Design review of a minibinder against the Halorhodospira DNA polymerase III chi subunit

Target, the chi subunit: MTRVDFYILKQSGVNVREHFACRLAEKAYSQGITVVMLTADHEQTARVDRLLWTFRQGSFIPHACITEHDDEPVVIGTAPDTSPTSDSAVLINLTDDMPHNWAQGARVAEILDQRQTTLKPGRARYKEYQQHGCQPQTHHIDGD

Starting binder, 66 residues: MEIQLEKAAEWSDPVDTLAALRWFFKRFPEKMTAEIIERVYQIVKARFPDDTEQLSRILLLKAQFS

The predicted pose of the binder on its target:
Amino acid sequence: MTRVDFYILKQSGVNVREHFACRLAEKAYSQGITVVMLTADHEQTARVDRLLWTFRQGSFIPHACITEHDDEPVVIGTAPDTSPTSDSAVLINLTDDMPHNWAQGARVAEILDQRQTTLKPGRARYKEYQQHGCQPQTHHIDGD
Amino acid sequence: MEIQLEKAAEWSDPVDTLAALRWFFKRFPEKMTAEIIERVYQIVKARFPDDTEQLSRILLLKAQFS
């Protein structure tokens, strides 16, 4: 059964969400876990692709966009056409929509900041996960 | 591979770029060539000409393709 985690950031902003997503991807990679980072559009995909190289010096995370992917453990894909790459994958949702085929992987990580444009759809997804029999866990993240 | 290595060289620091070279060489040794490493070296050298330690380590990796 897929585990669902909601990370509620104290700060607001697209850059804050994306930076936290990179930290999650790094942690999962360090544990040998495959990651799919789901983005809303090609601009966000390009931004996250670059951010994984720049967000923390001395941190190497092998990654690729889905269109260039060969065997990298971290993959960035644009919704809705991207699904978990394996039944053990962690799906990191950087969109405000329900991820397609989210239950095919081991875990979904939802990242919400304090903007109403993020929180309102996020609460709707929380309820939808519950309706699918999940019990999402909530983690409140103090900024840095 | 080659696209990812060029991105590393253009966007990251030399330590992470070398880590990327080593990871791709281990994972796809048949695709790694001296020409790819030389291209990465030139990008890093242009951005970080004074990082002689990391530039030397990239050249040592290239030398394995003698």

The site on the target combined aromatic and acidic surfaces. Target W53, in a helix, and F60, in the following loop, met nonpolar side chains from the binder's first two helices, while target G58 and S59 offered backbone for hydrogen bonds. Target D49 and a loop carrying E68, D70, D71 and E72 supplied the negative charge.

All structures and binding outcomes described here were computed, and none was measured. Each candidate was made from the working design, meaning the best variant up to that point, and was compared with it.

Modeling suggested that, upon W11Y, the binder lost affinity for the target. Binder W11, in the first helix, had lain against target D49, R50 and W53, and tyrosine reached only R50 and W53. Nearby, binder K7 gained contact with target W53 while binder S12 stopped resting against it. The smaller ring probably covered this helix less well, and the starting sequence remained the working design.

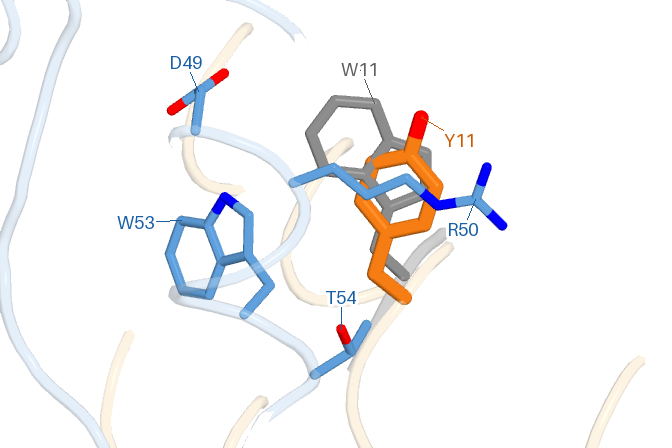
W11Y beside target D49, R50 and W53, with the old side chain in gray, the new one in orange and target residues in blue. In every panel, a dashed line is a polar contact in that particular model; the discussion ignores those that don't recur across predictions.

Predicted affinity after W23R was sharply reduced. Binder W23, in the second helix, had nestled against target F60, P62 and P73, and the variant could not be placed reliably. A flexible, charged arginine was presumably a poor substitute for a broad ring among those nonpolar residues.

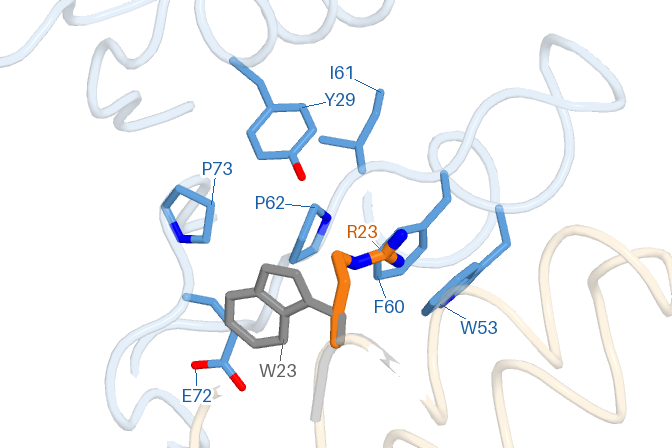
W23R overlaid on the earlier pose, with target F60, P62 and P73.

For this binder, A20S was predicted to hinder binding severely. The methyl group of binder A20 had sat against target W53 and F60, and with serine no dependable pose emerged. Serine is only a little larger, so the likely cost was burying a hydroxyl against aromatic rings.

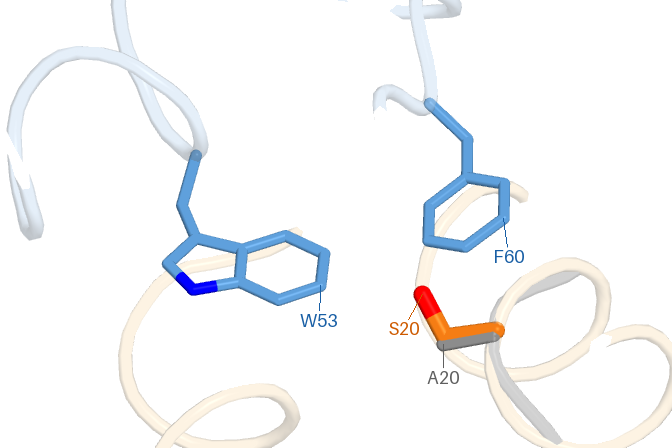
A20S overlaid on the earlier pose, with target W53 and F60.

With F24D, R27Y and K31Y together, the binder lost much of its modeled affinity. Binder F24 had touched target E72, while R27 and K31 had formed salt bridges to target D71 and D70. The variant's placement was uncertain. Removing two positive charges and adding a negative one probably suited the acidic loop badly, although the effects could not be separated.

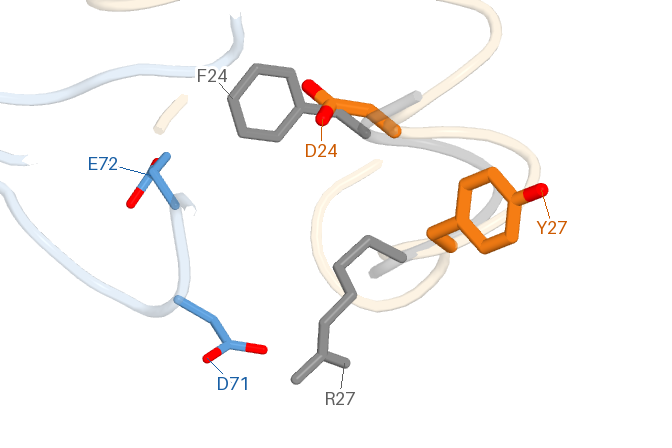
R27Y and F24D overlaid on the earlier pose, with target D71 and E72.

Computed affinity after D16H was reduced. Binder D16 had hydrogen bonded to the backbone of target G58 and S59. Histidine kept those bonds and also touched target Q57 and F60, so the contacts did not explain the loss.

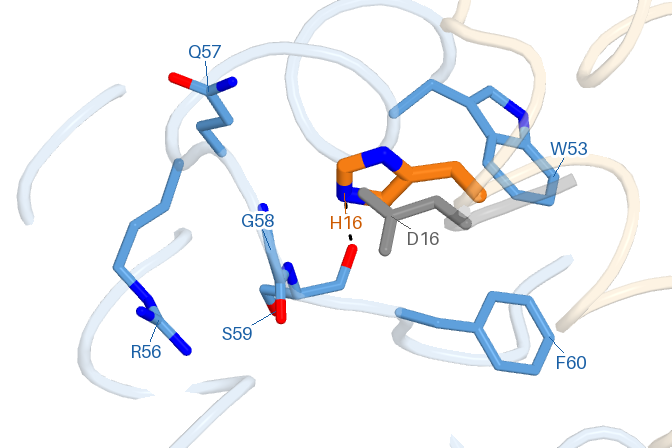
D16H with target Q57, G58, S59 and F60.

R27P was expected to hinder binding greatly. It removed the binder's salt bridge to target D71 and left no trustworthy pose. Proline also lacks the backbone hydrogen that a helix uses for bonding, so distortion of the second helix may have mattered as much as the lost charge.

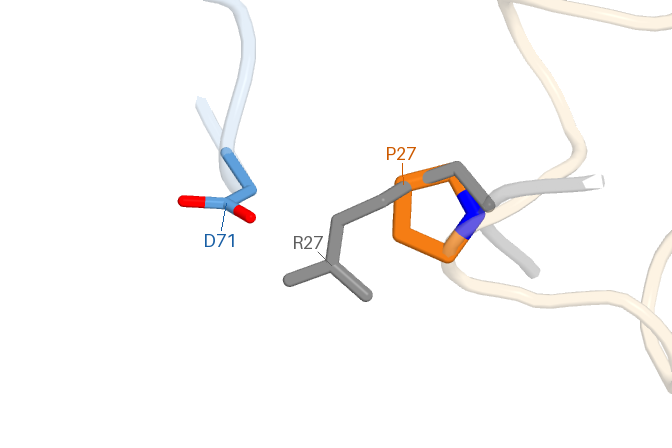
R27P overlaid on the earlier pose, with target D71.

Modeling suggested a large loss of affinity upon Q4G. Binder Q4 had rested on target A64 and hydrogen bonded to target E68, and the variant had no well-defined placement. Glycine has no side chain for either role, and its flexibility may also have loosened the first helix.

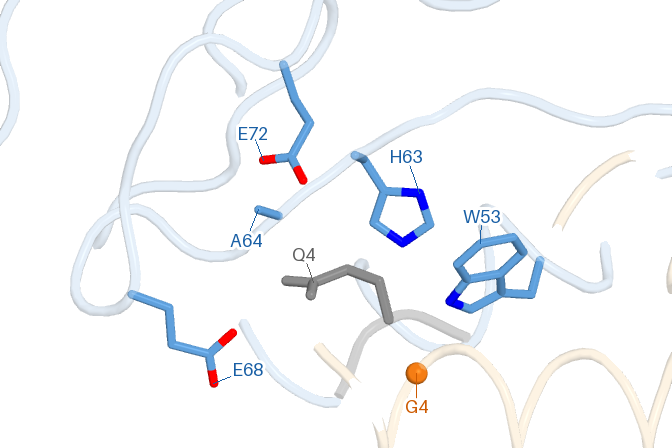
Q4G with target H63, A64 and E68.

After W11D, R27N and F28K, predicted affinity was greatly reduced. The mutations removed the binder's tryptophan from target D49, R50 and W53, its salt bridge to target D71, and its phenyl ring from target D70 and D71. No reliable complex was obtained. Weakening both the aromatic and acidic parts of the interface was a plausible cause, with no single mutation identifiable as responsible.

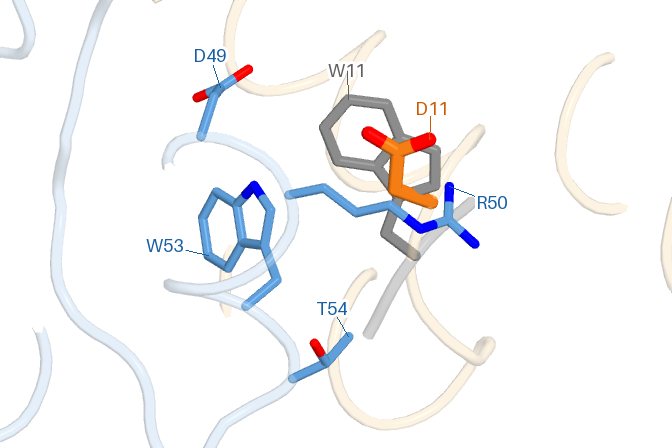
W11D with target D49, R50 and W53.

The combination of K7T, D13L and R27M strongly hindered binding in the model. Binder K7 had paired with target D49 and E68, and binder R27 with target D71, whereas binder D13 only grazed target Q57 and G58. The new pose was unresolved. Lost charge pairing could account for the result, but the loop mutation could have contributed too.

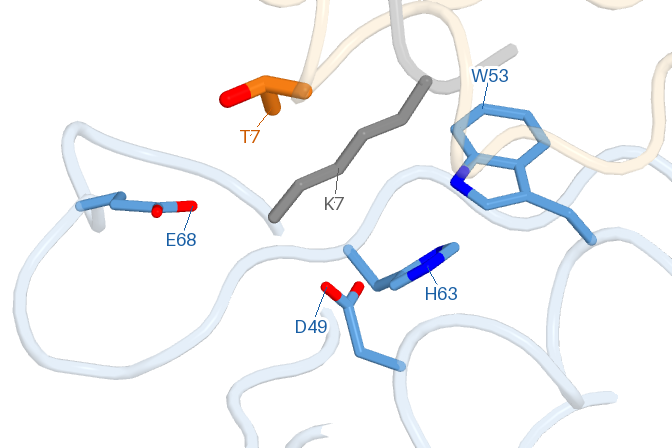
K7T overlaid on the earlier pose, with target D49, W53 and E68.

Upon D13T alone, the binder was predicted to lose much of its affinity, and it could not be positioned with confidence. The faint contact of binder D13 with target Q57 and G58 did not explain so large an effect. Aspartate often caps the start of a helix, and it may have organized the turn into the binder's second helix.

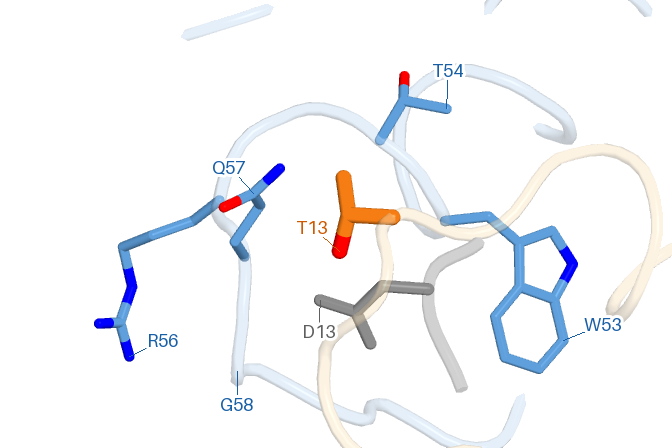
D13T overlaid on the earlier pose, with target Q57 and G58.

Predicted affinity after F24Y was greatly improved. The ring at binder position 24 still lay against target E72, and the added hydroxyl allowed a hydrogen bond to that residue, which probably explained the gain. Binder K7 also came against target W53, while binder W11 lost contact with target D49, suggesting that this contact was dispensable. This candidate became the working design.

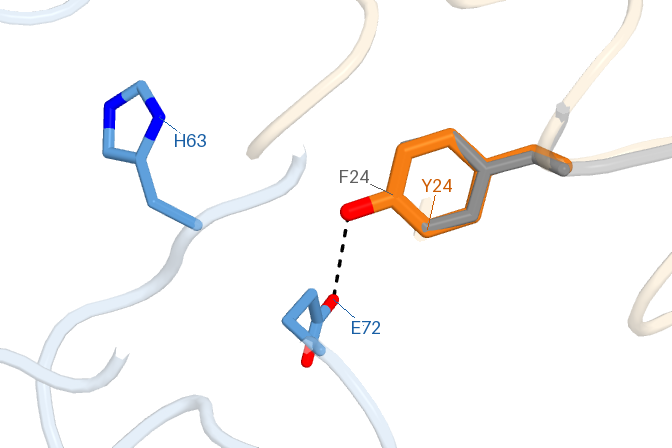
F24Y with target H63 and E72.

For this binder, S12A was predicted to help binding. Binder S12, in the loop between the first two helices, had touched target W53 and hydrogen bonded to its backbone. Alanine gave up the bond but kept the contact, and a methyl group may simply have been easier to bury there than a hydroxyl. S12A joined F24Y in the working design.

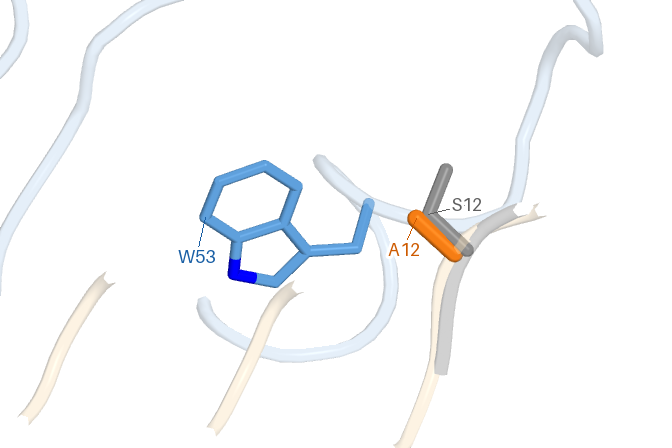
S12A with target W53.

Modeling suggested that, upon A8D, the binder lost a great deal of affinity. Binder A8 had sat against target W53, but the variant adopted a different pose, with D8 hydrogen bonding to target Y126, Q135 and T138. Those bonds were probably a symptom of displacement, since a carboxylate would be costly to bury against the tryptophan.

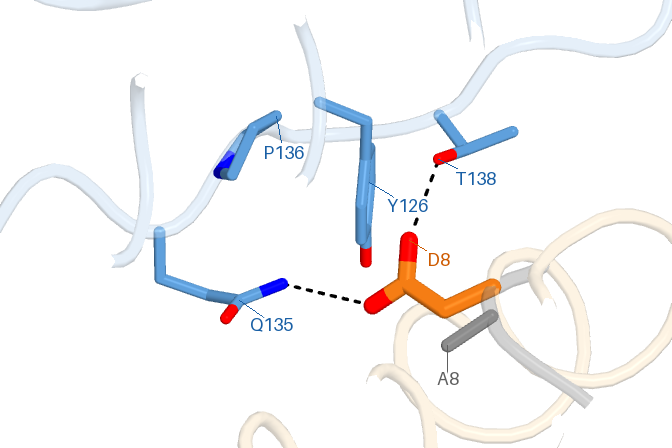
A8D with target Y126, Q135 and T138, the old binder overlaid on the new pose.

Computed affinity after W11Y, D16G and A20R was sharply reduced. Binder Y11 still met target R50 and W53, but G16 lost the hold on target G58 and S59. Binder R20 stayed against target W53 and F60 and bonded to the backbone of target I61, while binder A12 came away from target W53. The new bond apparently could not offset the combined disruption.

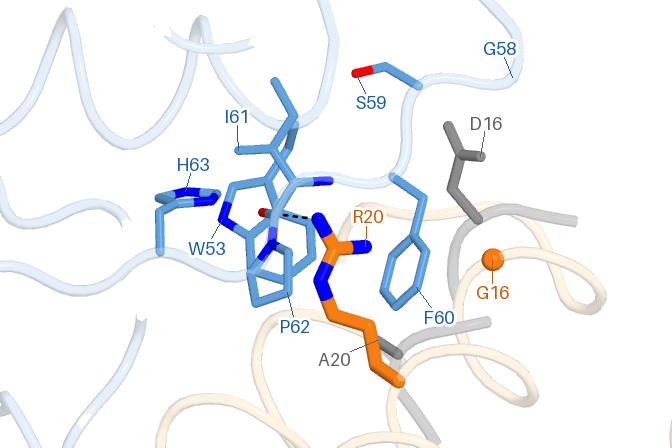
A20R and D16G with target W53, G58, S59, F60 and I61.

A20W by itself was predicted to hinder binding severely. Tryptophan extended the contact from target W53 and F60 to I61, P62 and H63. However, binder A12 left target W53, and binder D16 lost its bonds to the backbone of target G58 and S59. The bulky ring seemed to prop the interface open, gaining its own contacts at its neighbors' expense.

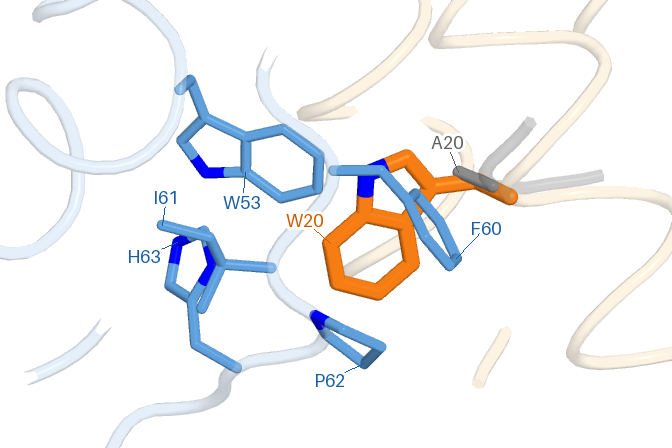
A20W with target W53, F60, I61, P62 and H63.

With A19K, A20I and K31H, the binder lost much of its modeled affinity and had no credible pose. Both binder alanines had touched target F60, with A20 also meeting target W53, and binder K31 had paired with target D70. Crowding at the aromatic surface and weaker charge pairing were both plausible causes.

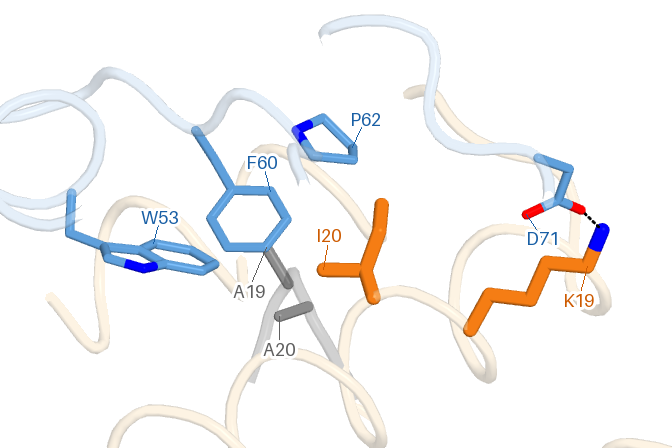
A20I and A19K with target W53, F60 and P62.

Expected affinity after A8F was far lower. The close fit of binder A8 against target W53 gave way to an uncertain placement. Taken with A8D, this suggested that the position had little room for a larger side chain, whether charged or nonpolar.

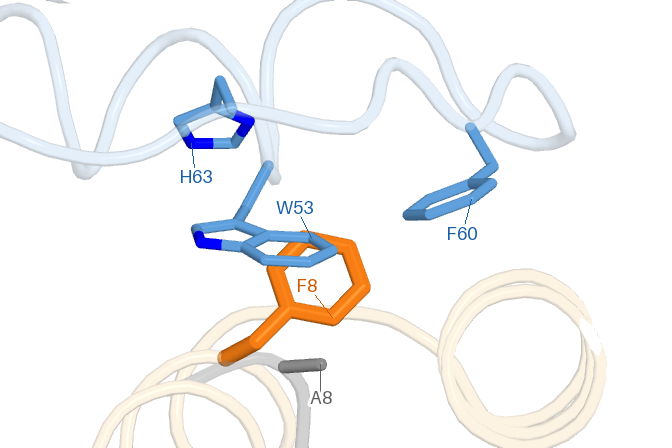
A8F overlaid on the earlier pose, with target W53, F60 and H63.

Together, D16N, F25A and K31R helped binding in the model. Where binder D16 had bonded to the backbone of target G58 and S59, N16 bonded to that of target W53 and S59 and touched target F60. Binder R31 preserved the salt bridge to target D70, and binder position 25 had no persistent target contact before or after. Binder V15 also reached target G58, and the backbone of binder M1 bonded to target D70. Asparagine can donate hydrogen bonds as well as accept them, which may have suited the target backbone, but no candidate isolated its effect. All three mutations entered the working design.

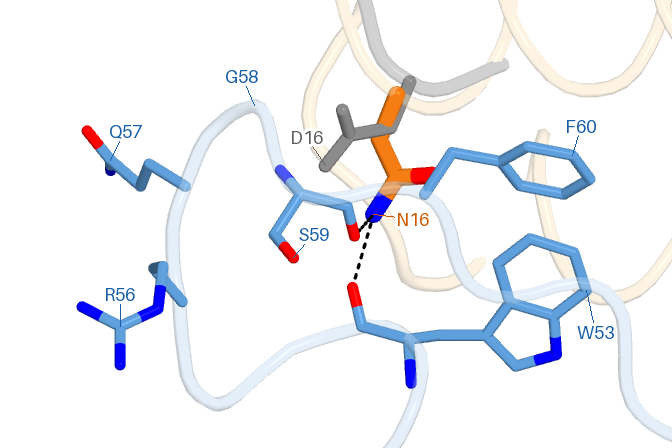
D16N with target W53, G58, S59 and F60.

Modeling suggested that, upon W11Y, N16G and A20W, the binder lost affinity heavily. Binder Y11 kept contact with target R50 and W53, G16 gave up the backbone bonds, and W20 spread onto target P62 and H63. Binder A12 again left target W53, and binder Q4 traded its bond to target E68 for one to the backbone of target H63. The pattern resembled the crowding inferred for A20W alone, and the working design was kept.

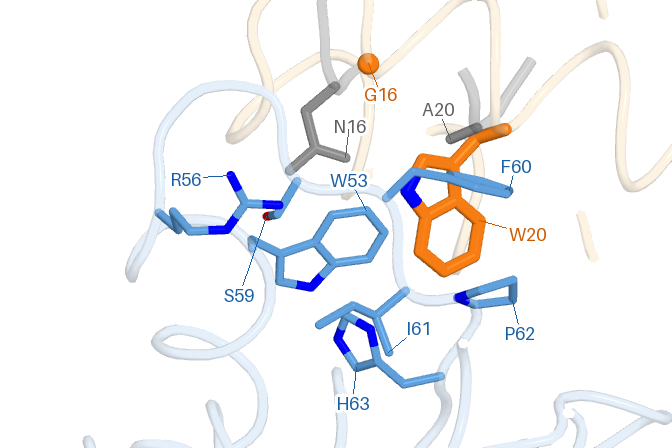
A20W and N16G with target W53, S59, F60, P62 and H63.

The best design overall carried S12A, D16N, F24Y, F25A and K31R. It was predicted to bind far better than the starting binder, with a confidently modeled interface.

Final binder: MEIQLEKAAEWADPVNTLAALRWYAKRFPERMTAEIIERVYQIVKARFPDDTEQLSRILLLKAQFS

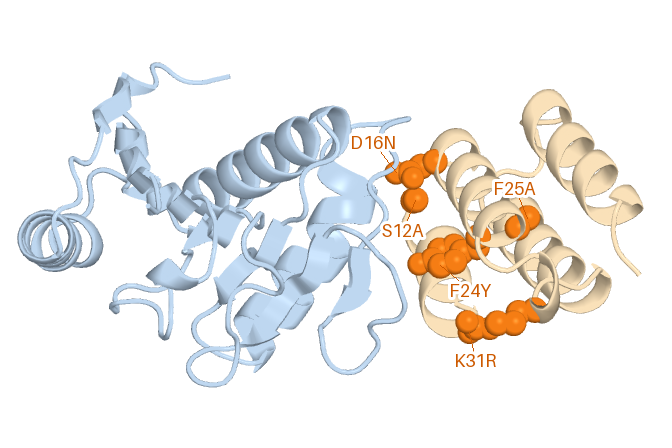
The whole final complex, with the target in pale blue, the binder in pale orange and side chains that differ from the start as orange spheres.

The predictions favored a close nonpolar fit around target W53 and F60. On the binder, that meant tryptophan at positions 11 and 23 and alanine at 8, 12 and 20. Binder A19 also lay on this surface but was changed only in combination. Beside it, the best design used binder N16 to hydrogen bond to target backbone, a choice supported only as part of a group, and kept D13 in the adjoining loop.

Toward the target's acidic residues, the predictions favored hydrogen bond donors and positive charge. The clearest cases were binder Y24 against target E72 and binder Q4 against target E68. Binder K7, R27 and a basic residue at 31 supplied the salt bridges, although their individual worth was not established. The changes to avoid were added bulk or polarity at binder positions 8 and 20, loss of either interface tryptophan, replacement of D13, glycine or proline in the contacting helices, and combinations that stripped away positive charge. Extra contacts at one position were no sign of better predicted binding when they displaced those around it.